# Substitutions in a nanobody designed against a DUF3859 domain-containing protein

The target, a DUF3859 domain-containing protein from Betaproteobacteria: MRYQALLQVVGFWLLASSCAEAAAPISPPTGAVVRYGLCAQRDRVSYTQPQSTAGYATTGLLQLSETTTDVPLRKGVGFGFVWKANNLPARPVVTYRVEHPSITRPDGVTLDHFEEDLQEDSVNGSIETIDCYILSEDHELVPGQWTLSVFFRGSLLAKKIFRVYESKL

The starting nanobody, numbered sequentially like the target: QVQLQESGGGLVQAGGSLRLSCKASGIILGKYRMTWYRQAPGKERELVALIRKQGLRGTVDSVKGRFTISRDNVQNTVYLEMNNLKPEDTAVYYCNANSQVTEEDYWGQGTQVTVSS

This is the structural model for those sequences.
């Protein structure tokens, strides 16, 4: 009985229920992947992100191409998705998570994931945007499963699993 | 009708500062990746700075530490703060909005920046 009072007196409950009021729960945030696949980035800039597996991050113009979860292991190849979410506040802090096989950076730090919190803008409680991971550095060229996830206050909004594979005959 | 209107260009002495503005109408900037490009005479158009969503931003190395991109959601305007200007910064500066979700791509008309020695 989380938000329902246990009512043992019928008269009192009837009076209380007329005042139980406008405190209806707000609909929870919801999200989904809309499109996914290989992703190209052009016109990019770098910024400092010491928590990332590359030791920096990039942003730029992103374009999805082939719809696939199979990612060739090659420097410069990207993968990701367009995702949509609803019932968000106007300026939500969204957590982007990347999970990957164990990678050791040139500075000796070993990671199998990282997170980045970004303040987003919603329009009428909604977000629809593209996010991709680009294999940018030689130390990131490790085959295996890569998972991209988007969260708001611990609630999953979007998730997609990709397999970075070595080319074979 | 979508319109991007640049302003704030002009003639400035080397070492001076300018602030470019790009005011948008017909779109909400927060849904777009906003970019400044520049084109000097006889050269290809080149990236200068971009801002993706709130707070995620950067510049190319040649202007790092001198130029800053920012956005004002109330004014629906993107800015390029340019400090310690050099003659090689002389160009027409263009504002661009790209949705990357719907492949919308909008360009301003450009504003001239001239830096004299």
């Amino acid at each position: 009985m989380r938000y329902q009072a246990l009512l043992q007196v019928v008269g009192f409950w009837l009076l209380a229920s007329s005042c139980a009021e406008a405190a209806a729960p707000i609909s929870p945030p919801t999200g989904a992947v809309v499109r996914y696949g290989l992703c190209a980035q052009r016109d990019r800039v770098s910024y400092t992100q010491p928590q990332s597996t590359a030791g920096y991050a990039t942003t730029g113009l992103l374009q999805l191409s082939e719809t696939t979860t199979d990612v060739p292991l090659r420097k410069g190849v990207g993968f990701g998705f367009v995702w949509k979410a609803n019932n968000l506040p106007a300026r939500p802090v969204v957590t982007y998570r990347v999970e990957h096989p164990s990678i050791t950076r040139p500075d000796g730090v070993t990671l199998d994931h990282f997170e980045e919190d970004l303040q987003e803008d919603s329009v009428n409680g909604s977000i629809e945007t593209i996010d991709c991971y680009i294999l940018s550095e030689d130390h990131e060229l490790v085959p295996g499963q890569w998972t991209l996830s988007v969260f708001f206050r611990g609630s999953l909004l979007a998730k997609k699993i990709f397999r970075v594979y070595e080319s074979k005959l | 009708q979508v319109q991007l209107q640049e302003s704030g260009g002009g003639l400035v002495q080397a070492g001076g500062s300018l602030r470019l503005s790009c005011k948008a109408s017909g779109i909400i900037l927060g849904k777009y990746r906003m970019t400044w490009y520049r084109q000097a005479p006889g050269k290809e158009r080149e990236l200068v700075a971009l801002i993706r969503k709130q707070g995620l931003r950067g510049t190319v190395d040649s202007v790092k530490g001198r130029f800053t991109i920012s956005r004002d959601n109330v004014q629906n305007t993107v800015y390029l703060e340019m400090n310690n200007l050099k003659p090689e910064d002389t160009a027409v500066y263009y504002c661009n909005a790209n949705s990357q979700v719907t492949e919308e791509d909008y360009w301003g008309q450009g504003t001239q920046v001239t830096v004299s020695s």

All structures and binding effects described here are inferred by computation, not observed in experiments.

## 1. Q54Y + L56W + E103D

The Q54Y + L56W + E103D variant's predicted affinity sinks far below that of the starting design, which remains the current lead. No reliable pose emerges. In CDR2, binder L56 rests against target Y47, T59 and L118, where tryptophan may fit poorly. Binder Q54 and E103 have little or no contact to lose.

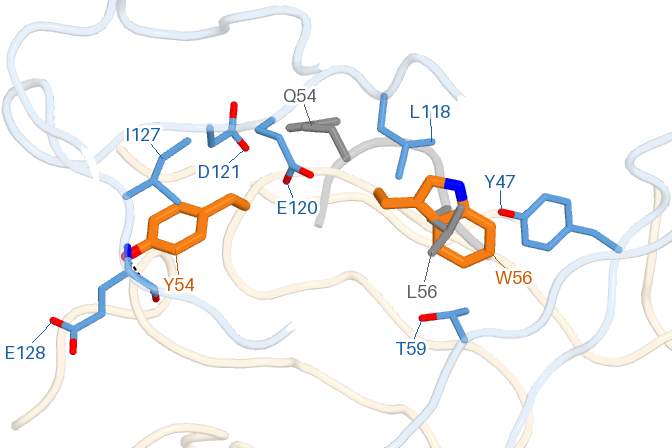
L56W and Q54Y near target Y47, T59, L118 and D121, with old side chains gray, new ones orange and target residues blue. Only one of the repeated predictions is pictured each time, with dashes for its possible hydrogen bonds; some don't hold up in repeat predictions, and the text doesn't count them.

## 2. L56Y + G58L + N98Q

Introducing L56Y + G58L + N98Q is predicted to lower binding sharply, again without a dependable pose. All three side chains grow, including binder 58 beside target V45 and binder 98, which lies against target L61. Crowding is plausible but cannot be assigned to one position.

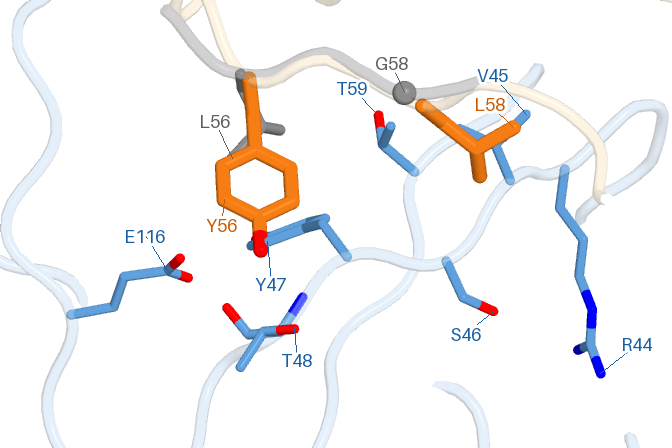
L56Y and G58L near target V45, Y47 and T59, with the variant laid onto the earlier design's pose.

## 3. G58L + Q100G

Carrying G58L + Q100G, the binder is expected to bind far worse, and its placement is uncertain. Glycine removes the CDR3 glutamine that packs against target L61, L62 and I130 and hydrogen-bonds to the L62 backbone. G58L, shared with step 2, is equally suspect.

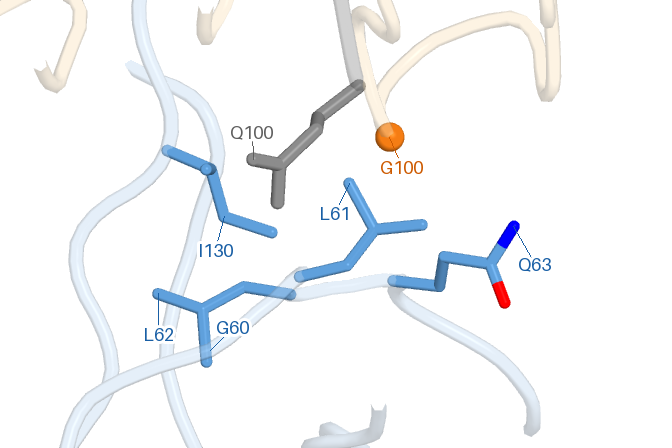
Q100G beside target L61, L62 and I130.

## 4. R52I + L56R

With R52I + L56R, the current lead is outperformed in predicted binding, and both substitutions are carried forward. Binder 52 gives up its hydrogen bond to the target I130 backbone and its salt bridge to D131. Binder R56, however, keeps the leucine's packing and adds salt bridges to target E116 and D131. Arginine's long stem and charged tip suit this mixed hydrophobic and acidic surface. That gain may outweigh the losses, which also include binder R33's contacts with target G60 and binder K53's bridge to D131.

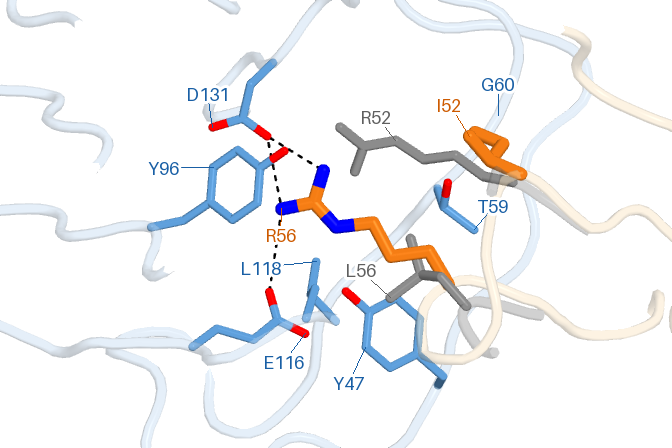
L56R and R52I among target Y47, T59, E116, L118 and D131.

## 5. K53H + Q100L

Under K53H + Q100L, modelled binding deteriorates greatly. Binder H53 still lies against target L118 and E120 but loses the lysine's hydrogen bond to Y96 and salt bridge to E120. Binder L100 cannot reproduce glutamine's bond to the target L62 backbone and only grazes T129 and I130. Either loss could matter.

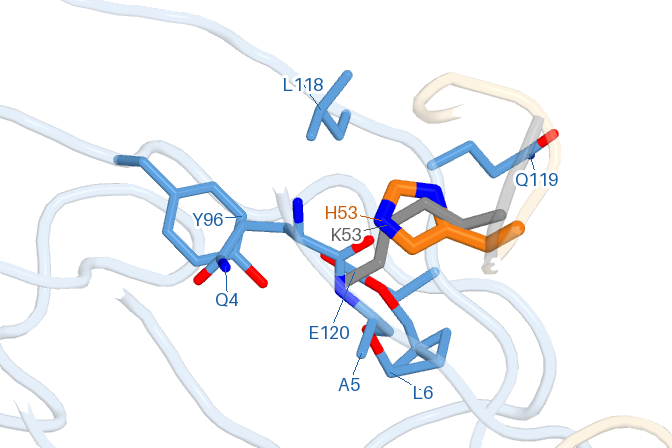
K53H beside target Y96, L118 and E120.

## 6. G30S + I52N + G58A

The G30S + I52N + G58A variant may well bind far less tightly, as the prediction settles on no clear pose. The replaced residues only brush the target, so lost contacts explain little. The two glycines may allow backbone shapes that other residues disfavor.

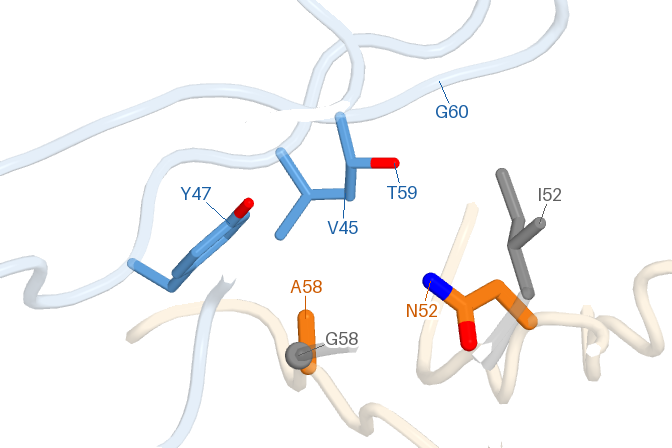
G58A and I52N near target V45, T59 and G60.

## 7. I28L + R33V

The I28L + R33V variant's predicted affinity stays about level, and the current lead is kept. In CDR1, binder 28 still packs against target V123, and binder 33 against target L61. Nonpolar contact appears sufficient at both positions in this design.

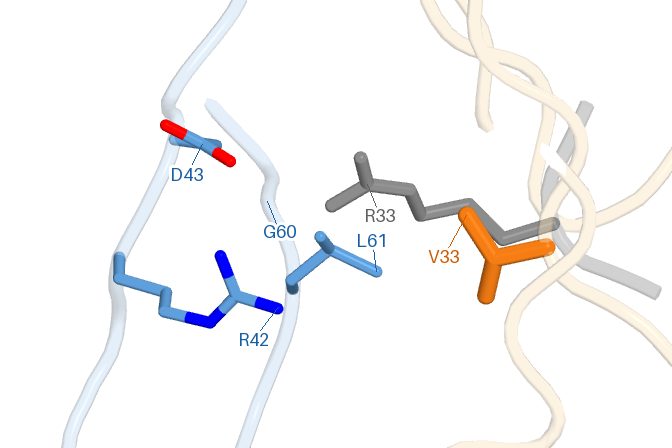
R33V near target G60 and L61.

## 8. G30Q + K31R + I52L

Introducing G30Q + K31R + I52L is expected to weaken binding severely, leaving no credible pose. Of the replaced residues, only binder K31 packs substantially, against target V123. The contacts offer little explanation, although binder G30 is again replaced, as in step 6.

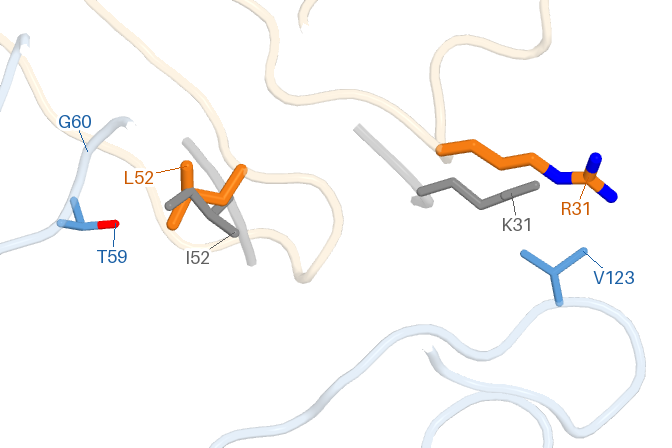
K31R and I52L near target V123, T59 and G60.

## 9. L50H + K53R + E103L

Carrying L50H + K53R + E103L, the binder is predicted to bind better and becomes the current lead. Binder H50 retains packing against target V45, T59 and G60, reaches L61, and hydrogen-bonds to the G60 backbone. Binder R53 keeps the lysine's contacts and adds a salt bridge to target D131. Binder R33 gains bonds to the target G60 and I130 backbones, while binder R56 leaves target T59. The added polar contacts plausibly help, but no substitution is isolated, and binder 103 remains without steady contact.

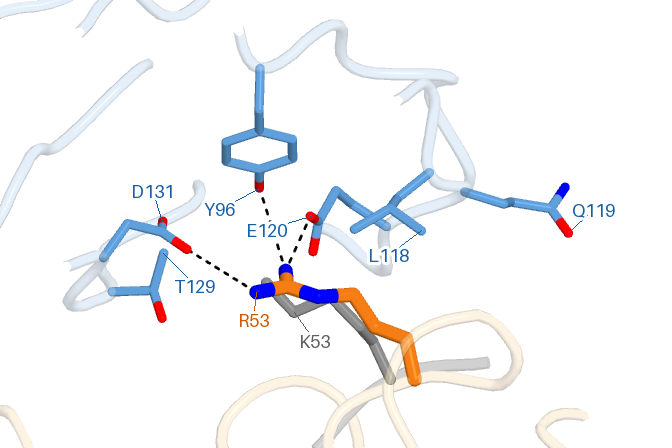
K53R among target Y96, L118, E120 and D131.

## 10. Q54H + Q100S

With Q54H + Q100S, the current lead remains by far the better predicted binder. Binder H54 gains packing and a hydrogen bond at target E120, and binder S100 keeps the bond to the target L62 backbone while losing L61. The pose shifts, however, and binder R33 and H50 lose their respective bonds to the target I130 and G60 backbones. New local contacts seemingly fail to repay this rearrangement.

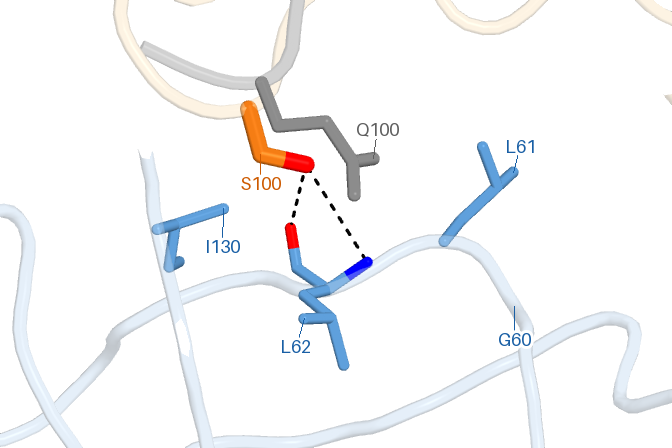
Q100S beside target L61, L62 and I130.

## 11. R56Y + R57F

Under R56Y + R57F, computed binding declines. Binder Y56 hydrogen-bonds to target E116 and packs against L118, but forfeits Y47 packing and the salt bridges to E116 and D131. Binder 57 stays peripheral. The lost charge may contribute, as may the loss of the same binder R33 and H50 bonds as in step 10.

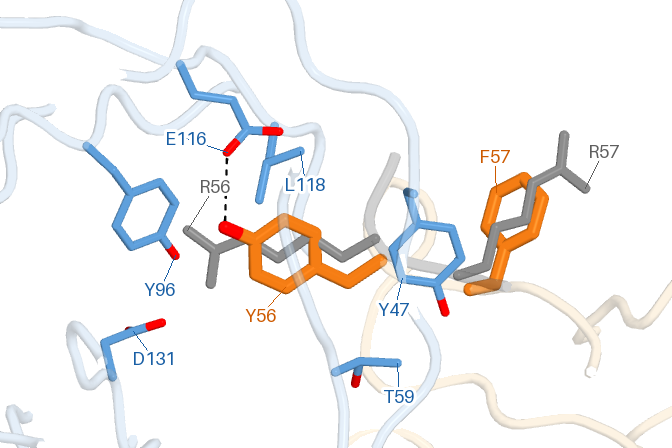
R56Y and R57F near target Y47, E116, L118 and D131.

## 12. R33L + R56H

The R33L + R56H variant may well bind about as tightly as the current lead, which stays in place. Binder L33 loses its hydrogen bonds but packs against target G60 and L61. Binder H56 keeps its packing against target Y47 and L118 and trades salt bridges for hydrogen bonds to Y47 and E116. Binder H50 shifts its bond from the target G60 backbone to that of D43. Well-placed hydrogen bonds can apparently stand in for charge at binder 56.

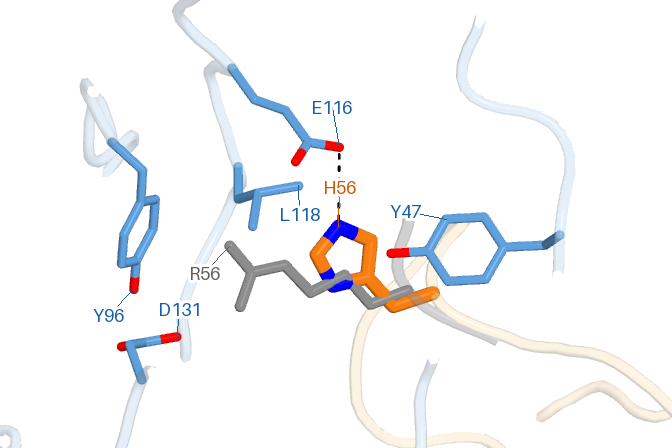
R56H among target Y47, E116, L118 and D131.

## 13. R57K + T59R + Q100L

The R57K + T59R + Q100L variant's predicted affinity falls below the current lead's. Binder 57 and 59 skim the target both before and after. Binder L100 again abandons target L61 and L62, and binder R33 loses its bonds to the target backbone. Q100L is the likeliest cause, echoing step 5.

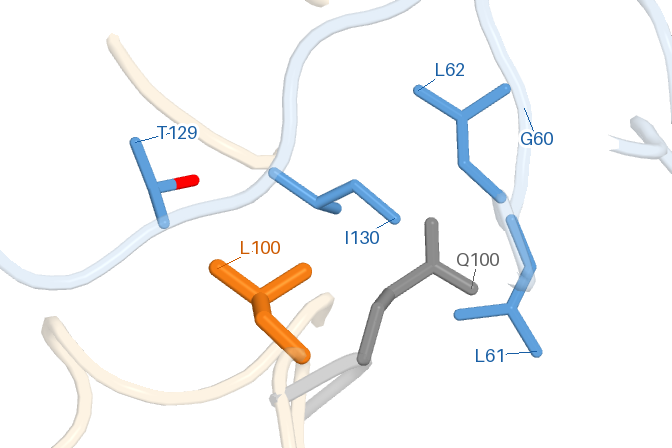
Q100L near target L61, L62, T129 and I130.

## 14. I28V + G30E + R33K

Introducing I28V + G30E + R33K is predicted to reduce binding drastically, with no trustworthy pose. Binder 28 and 33 have tolerated other changes, so suspicion falls on G30E, which brings a negative charge near target D121. Its effect is not isolated, however.

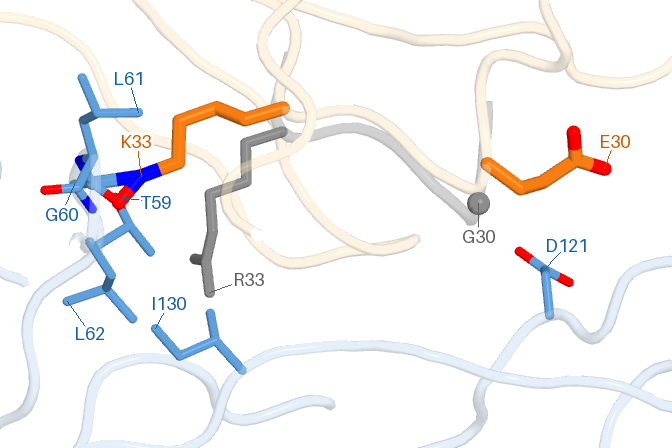
R33K and G30E near target G60, L61, D121 and I130.

## 15. G55H + R56V

Carrying G55H + R56V, the binder is expected to bind worse. Binder V56 preserves packing against target Y47 and L118 but offers E116 and D131 no polar partner, and binder H55 adds little. Binder V101 also loses its backbone bond to target R35. Packing alone seems not to replace the arginine.

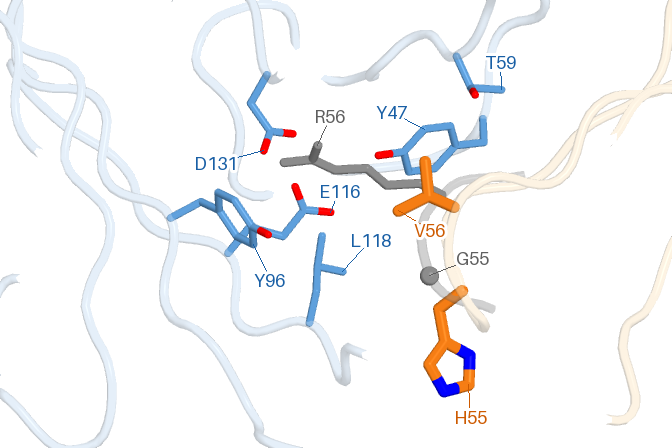
R56V and G55H near target Y47, E116, L118 and D131.

## 16. R53S + R56K

With R53S + R56K, the current lead is surpassed in predicted binding, and both substitutions are adopted. Binder K56 leaves target Y47 and E116 and takes over R53's role, hydrogen-bonding to Y96, packing against L118 and forming salt bridges with E120 and D131. Binder S53 bonds to target E120 and the Q119 backbone, and binder G55 forms a backbone-to-backbone bond with Q119. The small serine probably makes room for the lysine and lets CDR2 settle against the target strand, outweighing bonds lost by binder R33 and H50.

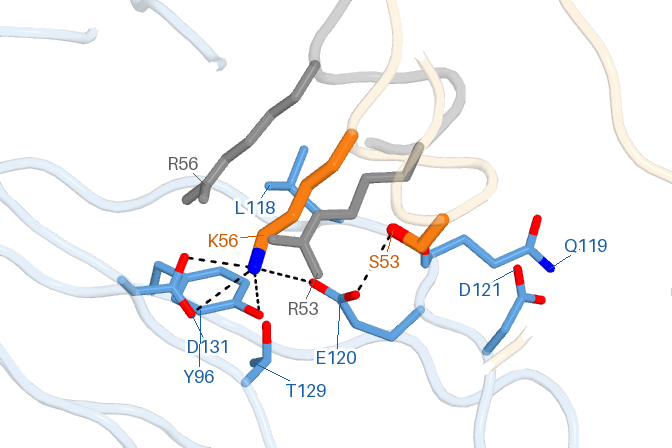
R56K and R53S among target Y96, Q119, E120 and D131.

## 17. G58A + Q100W

Under G58A + Q100W, modelled binding drops steeply. Binder A58 now packs against target V45. Binder W100 lies against target V82, T129 and I130 and forms a backbone bond with L64, but surrenders L61 and the L62 bond. Binder K31 also leaves target V123. The added bulk seems not to compensate, though either substitution could be responsible.

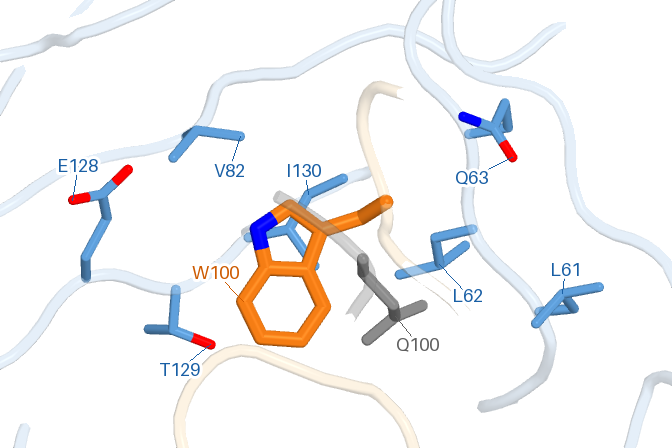
Q100W among target L61, L62, V82, T129 and I130.

## The final design and what the target favors

The best design comes from step 16 and differs from the start by L50H + R52I + K53S + L56K + E103L. It is predicted to bind far better than the starting nanobody, with moderate confidence in the interface.

Its sequence: QVQLQESGGGLVQAGGSLRLSCKASGIILGKYRMTWYRQAPGKERELVAHIISQGKRGTVDSVKGRFTISRDNVQNTVYLEMNNLKPEDTAVYYCNANSQVTLEDYWGQGTQVTVSS

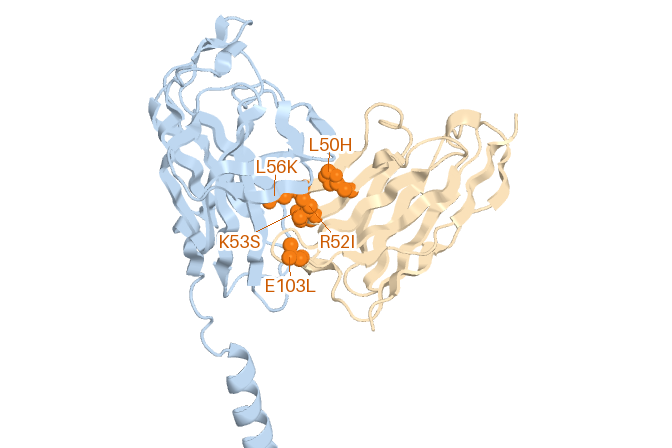
The final complex, with the target pale blue, the binder pale orange and side chains that differ from the start shown as orange spheres.

The predictions favor a long, positively charged side chain reaching from CDR2 across target L118 toward Y96, E120 and D131. Lysine at binder 56 serves best when paired with a small hydrogen-bonding serine at 53, while binder G55 bonds to the target Q119 backbone. Histidine at binder 50 combines packing and hydrogen bonding around target V45 and T59. In CDR3, the predictions favor glutamine at 100, which packs against target L61 and I130 and bonds to the L62 backbone, alongside binder V101 against target V82, E128 and T129.

CDR1 supplies packing, with binder 28 and 31 against target V123 and binder 33 against target L61, where aliphatic residues are tolerated. In the framework, binder Y37 and R71, never varied, engage target D43 and D121.

The predictions disfavor replacing binder G30, G58 or Q100, and placing tryptophan, tyrosine or valine at 56. Every such variant fares worse, though each carries other substitutions, so these cautions rest on recurring patterns.